# Nanobody Recognition of an HPt Domain

The target was an HPt domain-containing protein from Planctomycetota.

Target sequence: MNAKSDMSKLSSEQRQRFASAIERVGDDEDILIVLAEMASEDAPVLMKKLEGEISNGFFDAAAQTAHALKGLLSTFETGEPVEGLQSLIDSARQGDEKETTQLFNSLKPELLNLVDLVSQLP

Starting nanobody, numbered sequentially along the chain: DVQLVESGGGLVQAGGSLRLSCAASGFTDGDYFTYWGRQAPGKGREWVSGIMWLGGSTAYASSVKGRFTISRDNAKNTLYLQMNNLKPEDTALYYCARLDYDDDGDDPEAEIHWGQGTQVTVSS

Predicted complex (target, then binder):
Amino acid sequence: MNAKSDMSKLSSEQRQRFASAIERVGDDEDILIVLAEMASEDAPVLMKKLEGEISNGFFDAAAQTAHALKGLLSTFETGEPVEGLQSLIDSARQGDEKETTQLFNSLKPELLNLVDLVSQLP
Amino acid sequence: DVQLVESGGGLVQAGGSLRLSCAASGFTDGDYFTYWGRQAPGKGREWVSGIMWLGGSTAYASSVKGRFTISRDNAKNTLYLQMNNLKPEDTALYYCARLDYDDDGDDPEAEIHWGQGTQVTVSS
Repeated sequence: MNAKSDMSKLSSEQRQRFASAIERVGDDEDILIVLAEMASEDAPVLMKKLEGEISNGFFDAAAQTAHALKGLLSTFETGEPVEGLQSLIDSARQGDEKETTQLFNSLKPELLNLVDLVSQLP
Repeated sequence: DVQLVESGGGLVQAGGSLRLSCAASGFTDGDYFTYWGRQAPGKGREWVSGIMWLGGSTAYASSVKGRFTISRDNAKNTLYLQMNNLKPEDTALYYCARLDYDDDGDDPEAEIHWGQGTQVTVSS
């Protein structure tokens, strides 16, 4: 018996938007919902931490925080803005202050929008 | 080659405890979602508990929350599940699984890697 199919909590619009994400978790909506809950709680905290690390010039720490954020969001999106986090990681590992700051500022609004969409999942 | 190997299953009386291990090899570095699922005879797979590998965020199915604890040892590349206050309905084959993403930004494929499973049997 597939209790998951009988008790789906995602709207038609959500299933359409996240169809690839559902496929990536093996069509297991419960796993997707779990990951969404984790991302909703943790992504804003990681983004604030990342912003502070960049502002204070802690670029090795920023790279690690960006890496964790990328992992947290990778189920939901494989393209931008999540793909852009890899560029940010690479720039931070090189200690490139200007590039890292510019990348974060350009990614931040898109990341916040993705997190908002993910947080609307049940 | 990616490999996950579970161990620590066995027969235990209701109310007892077990600790499952999942040793991973062949993975590249990164932050991945790793988790335990279980399958009782004649039933579909059920999500149990998961953890983001680097960030450490955890989640639990409502049926096990408060009784099971997931953890990891990064140095040993090993995932653990501490199971306390076991009930007969916890009887199942327990698997670890790991979501692995292609680091090539143009390839959208992701893979779920599964272990072989370790049997947990809880006698009433």

All structures and effects on binding were computed rather than measured, each outcome reflecting how a structure prediction model judged the interface.

## CDR2 and CDR3 at target Asp42, Arg24 and Ser74

The first variant combined G55L, T58S, G105H and A110W, and its predicted affinity was higher than that of the starting design. Binder Gly55 had made no stable contact, whereas Leu55 lay against target Asp42 and Leu46. Trp110 kept the alanine's contact with target Arg24 and extended to Ser74. Binder Ser58 only grazed the target, and His105 stayed free. Elsewhere, binder Asp103 gained a salt bridge to target Lys70, while Ala59 left target Met38. Added burial at positions 55 and 110 plausibly helped, though neither was tested alone. This variant became the template.

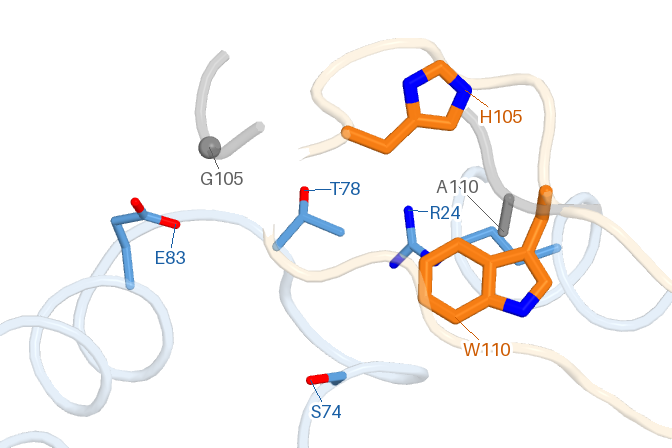
Mutations A110W and G105H near target Arg24, Ser74, Thr78 and Glu83, with old side chains gray, new ones orange and target residues blue. Only one of the repeated predictions is pictured each time, with dashes for its possible hydrogen bonds; the text follows the consensus of the predictions, so the two can differ.

F33T, L99P, Y101W and W110P brought a large predicted loss, and the nanobody could not be placed reliably. In the template, Phe33 covered target Leu35 and Met38, while Tyr101 and Trp110 both met target Ser74. Threonine offers less nonpolar surface than phenylalanine, and two prolines may have distorted CDR3.

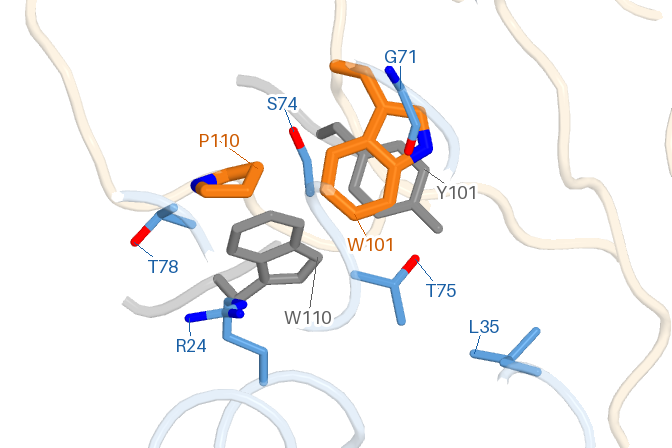
Y101W and W110P near target Arg24, Gly71, Ser74 and Thr75.

With F33Y, S57T, Y101W and W110V, the design came out far behind in the prediction. Tyr33 and Val110 kept their predecessors' partners, and Thr57 preserved the hydrogen bond to target Asp42. Trp101, however, traded target Ser74 for His67 and Gly71, the pose shifted, and binder Asp103 lost its salt bridge. A new hydrogen bond from Trp101 to target His67 evidently did not compensate.

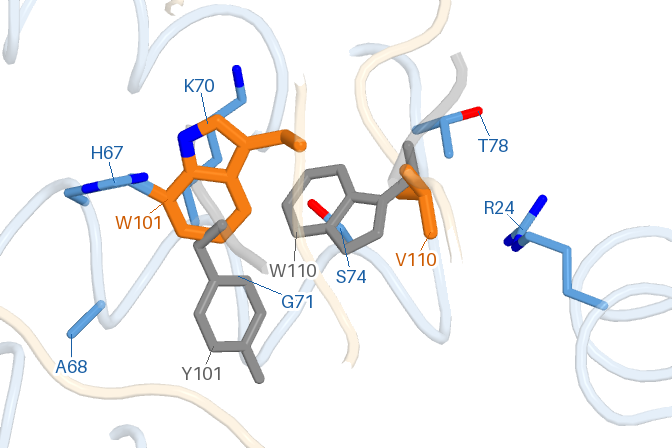
Y101W and W110V near target Arg24, His67, Gly71 and Ser74, with the old binder laid onto the new pose.

## Side chains facing target Val25 to Leu46

The variant carrying F33Y, Y35F, S58A and D103E was far inferior by the score and had no dependable pose. It added a hydroxyl to the ring facing target Leu35 and Met38, removed one from the ring on target Ile31, and lengthened the acid paired with target Lys70. Even conservative exchanges can upset a close fit, although their separate effects were unknown.

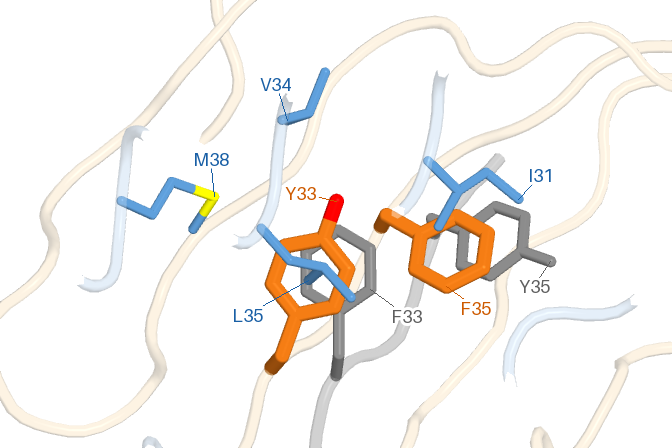
F33Y and Y35F beside target Ile31, Val34, Leu35 and Met38.

Predicted affinity after D29L, L55W, S58E and I112Q was much lower, and the binding mode was uncertain. Tryptophan may have been too bulky for the leucine's place beside target Asp42 and Leu46. Glutamine put a polar amide where binder Ile112 had made a hydrophobic contact with target Val25.

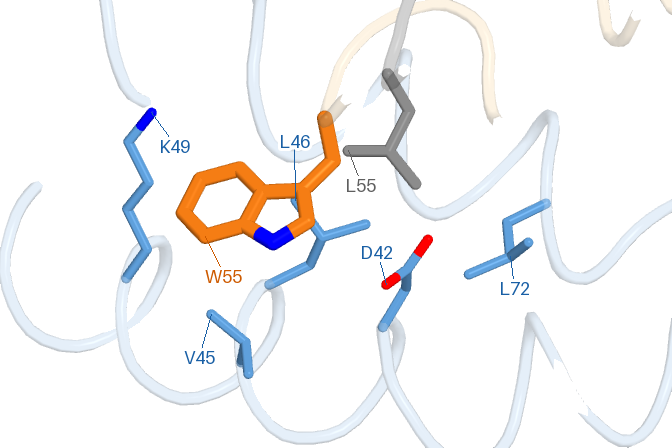
L55W beside target Asp42, Val45 and Leu46.

## CDR3 around target Lys70 and Ser74

L55M, S57T, D103F and W110Q gave a predicted loss. Met55 retained the leucine's partners, and Thr57 still bonded to target Asp42. Phe103 spread over target Lys70, Ser74, Thr78 and Val82 but could form no salt bridge, and Gln110 held target Arg24 without reaching Ser74. The broader packing apparently failed to repay what was given up.

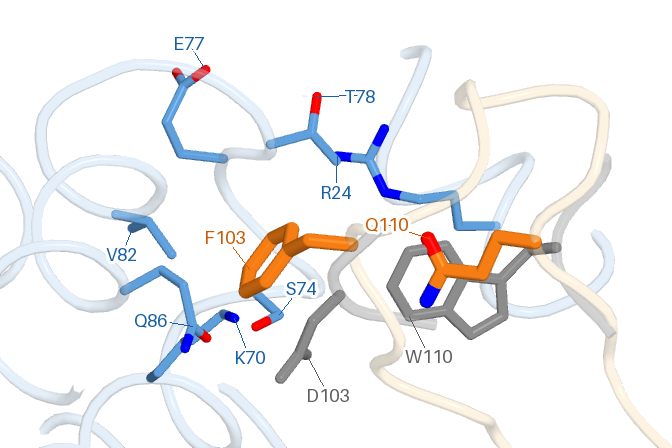
D103F and W110Q near target Arg24, Lys70, Ser74, Thr78 and Val82.

The combination of D29F, Y101F, D107E and W110V fell far behind in the prediction. Neither Phe29 nor Glu107 engaged the target. Phe101 stayed on target Ser74, Val110 kept only target Arg24, and the nanobody shifted, bringing its Pro108 onto target Thr78. These modest contact changes did not explain so large a loss.

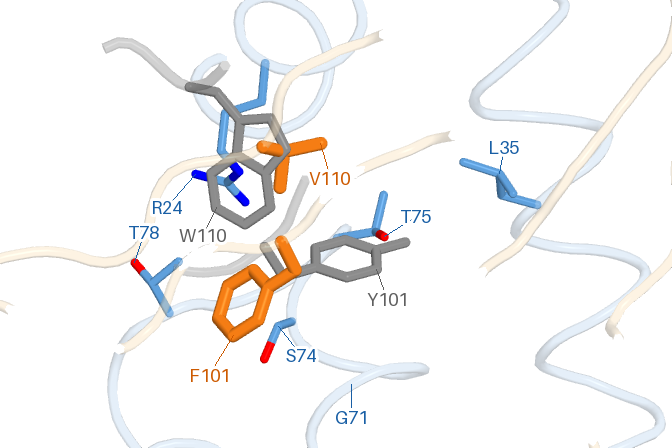
Y101F and W110V near target Arg24, Ser74, Thr75 and Thr78.

Y35H, D103S, W110L and I112T produced a large predicted loss, with no trustworthy placement. Serine removed the charge paired with target Lys70, and the other mutations shrank the side chains resting on target Ile31, Arg24 and Val25. Several supports were probably weakened at once.

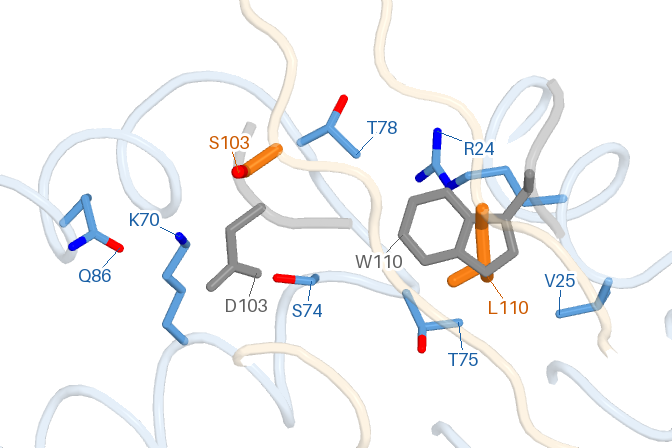
W110L and D103S near target Arg24, Val25, Lys70 and Ser74.

A variant with Y35N, Y101F and I112P was much inferior by the score, and its pose was unresolved. Asparagine removed the ring from target Ile31, and proline may have bent the binder backbone beside target Val25. The effect of deleting the hydroxyl of binder Tyr101 could not be separated from these.

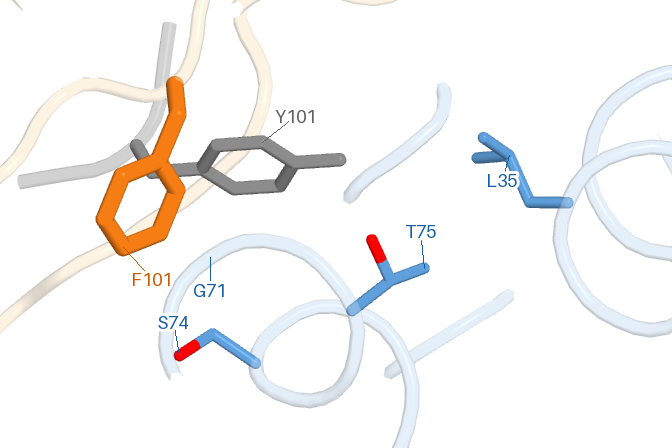
Y101F beside target Leu35, Gly71, Ser74 and Thr75.

## Contacts near target Asp42, His67 and Gly71

For D29R, Y35F, S57L and I112G, predicted affinity was far lower, and no clear binding mode emerged. Leucine's side chain could not reproduce the hydrogen bond from binder Ser57 to target Asp42, and glycine left nothing to cover target Val25. Either may have contributed.

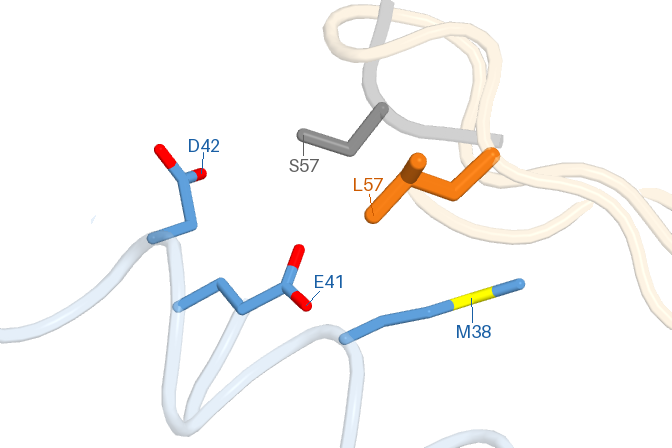
S57L beside target Met38, Glu41 and Asp42.

G30L, Y101R, D103F and I112T came out behind the template in the prediction. Arg101 lost the tyrosine's hold on target Ser74 and only brushed Gly71, while Phe103 skimmed the surface where aspartate had formed a salt bridge. Binder Leu30 and Thr112 made no lasting contact. This general loosening probably accounted for the result.

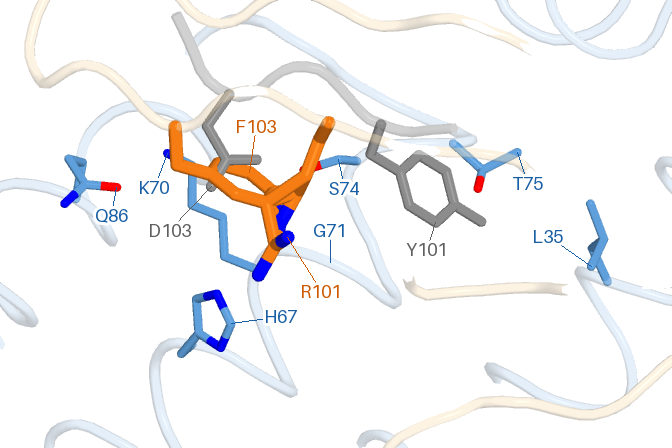
Y101R and D103F near target His67, Lys70, Gly71 and Ser74.

Combining D29F, F33Y, Y101F and W110V led to a large predicted loss and an uncertain pose. The hydroxyl of Tyr33 may have been poorly suited to nonpolar target Leu35 and Met38. However, the other three mutations had already appeared together in a large loss without it.

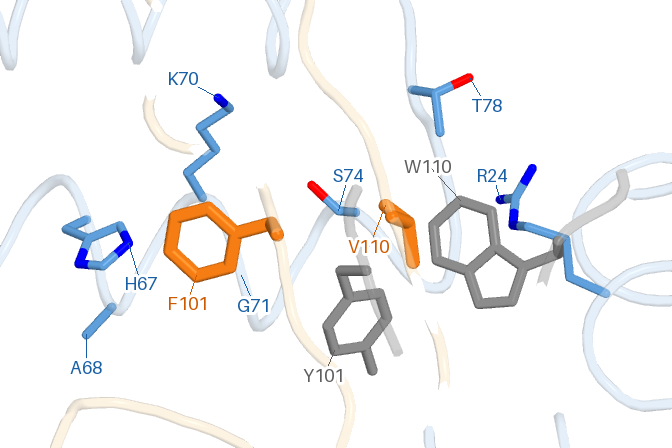
Y101F and W110V near target Arg24, His67, Lys70 and Ser74.

## The loops at target Val25, Ala68 and Thr78 to Gln86

P108I, W110V and I112L yielded a predicted gain. Binder Pro108 had lacked a stable partner, whereas Ile108 nestled among target Lys70, Thr78, Val82 and Glu83, where a branched hydrocarbon could meet both valine and the aliphatic parts of polar residues. Val110 retained target Arg24 and Ser74, and Leu112 retained target Val25. Framework Arg45 also gained a hydrogen bond to the backbone of target Gly26. The new packing at 108 was a plausible, unisolated cause, and W110V, previously seen only in losses, proved tolerable here. This variant became the template.

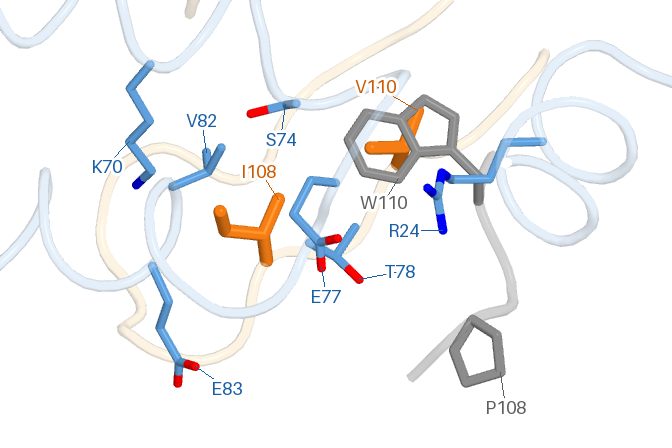
W110V and P108I near target Arg24, Lys70, Thr78, Val82 and Glu83, with the old binder laid onto the new pose.

F33G, L54Y, D104W and L112Y made predicted affinity much lower than the new template's, leaving no reliable pose. Glycine stripped the ring from target Leu35 and Met38, and tyrosines may have crowded the leucine sites at target His67 and Val25. Binder Asp104 had held no steady contact to lose.

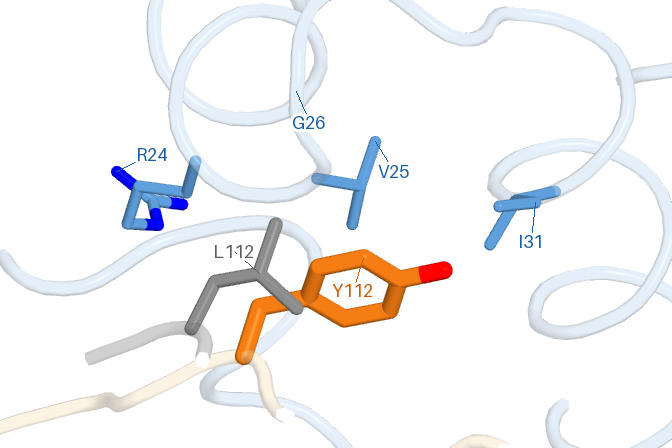
L112Y beside target Arg24, Val25, Gly26 and Ile31.

The variant with Y32I, L54T, D103Y and H105T was superior by the score. Ile32 reached target Gly71, where tyrosine had made no stable contact, and Thr54 exchanged target His67 for Ala68 and Leu72. Binder Asp103, by then hydrogen-bonded to target His67, gave way to a tyrosine resting against that histidine. The backbone of Thr105 bonded to target Lys70. Binder Met52, Leu55 and Leu99 added contacts with target Leu35, Val45 and Thr75, respectively, although Tyr101 lost a hydrogen bond to that threonine. Smaller branched side chains may have let the loops sit closer to the helices. All four mutations entered the template.

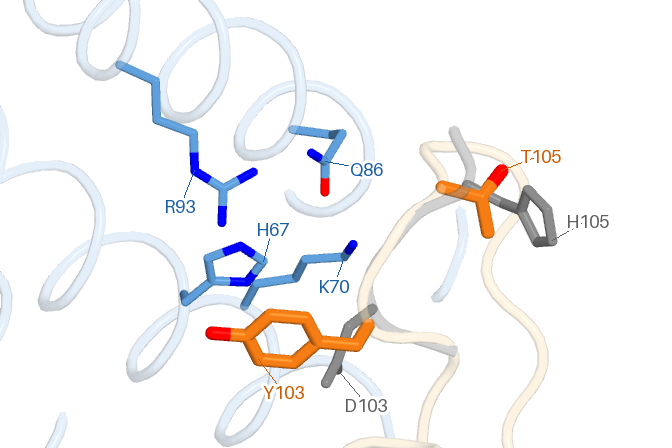
D103Y and H105T near target His67, Lys70, Gln86 and Arg93.

F33V, S57L, D106H and V110D came out far behind in the prediction, without a credible placement. Valine offered less cover for target Leu35 and Met38, and histidine replaced the aspartate lying on target Gln86. Asp110 might have paired with target Arg24, but burying a charge at a packing site is costly. Binder Ser57 had only a glancing contact in this template.

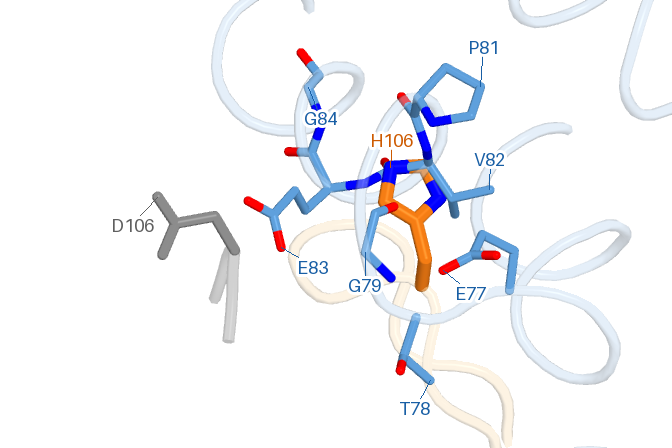
D106H near target Thr78, Val82 and Glu83, with the variant laid onto the earlier design's pose.

## The assembled interface

The best design carried Y32I, L54T, G55L, T58S, D103Y, G105T, P108I, A110V and I112L relative to the start. Its predicted affinity was far higher, and its interface was modelled with confidence.

Final sequence: DVQLVESGGGLVQAGGSLRLSCAASGFTDGDIFTYWGRQAPGKGREWVSGIMWTLGSSAYASSVKGRFTISRDNAKNTLYLQMNNLKPEDTALYYCARLDYDYDTDDIEVELHWGQGTQVTVSS

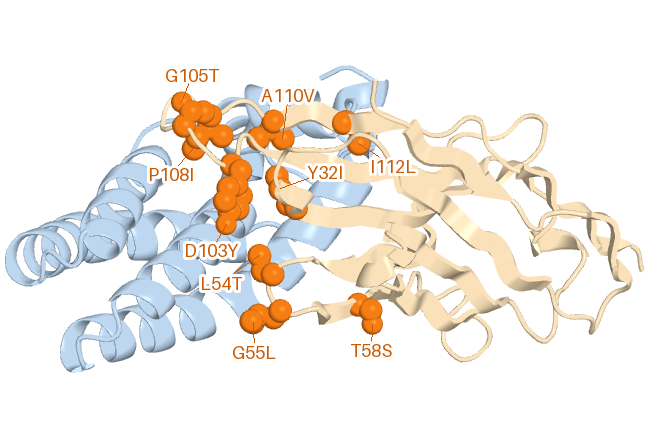
The final complex, with the target pale blue, the binder pale orange and side chains that differ from the start as orange spheres.

The predictions favored broad, largely hydrophobic coverage of the target's helices, with the caution that mutations were always judged in groups. Binder Phe33, Tyr35, Trp47 and Met52 supplied aromatic and nonpolar surface for target Ile31, Val34, Leu35 and Met38. Medium aliphatic side chains extended this cover: Leu55 to target Val45 and Leu46, Ile108 to target Thr78 and Val82, and leucine or isoleucine at 112 to target Val25. Compact Ile32 and Thr54, together with Tyr101, Tyr103 and the backbone of Thr105, fitted the target helix from His67 to Ser74. Binder position 110 accepted tryptophan or valine against target Arg24 and Ser74, and the salt bridge from position 103 was ultimately dispensable.

The predictions disfavored every variant that replaced binder Phe33, Tyr35, Ser57 or Tyr101, even conservatively. They also argued against new prolines in CDR3, polar side chains at 110 or 112, and glycine or a bulky ring at 112.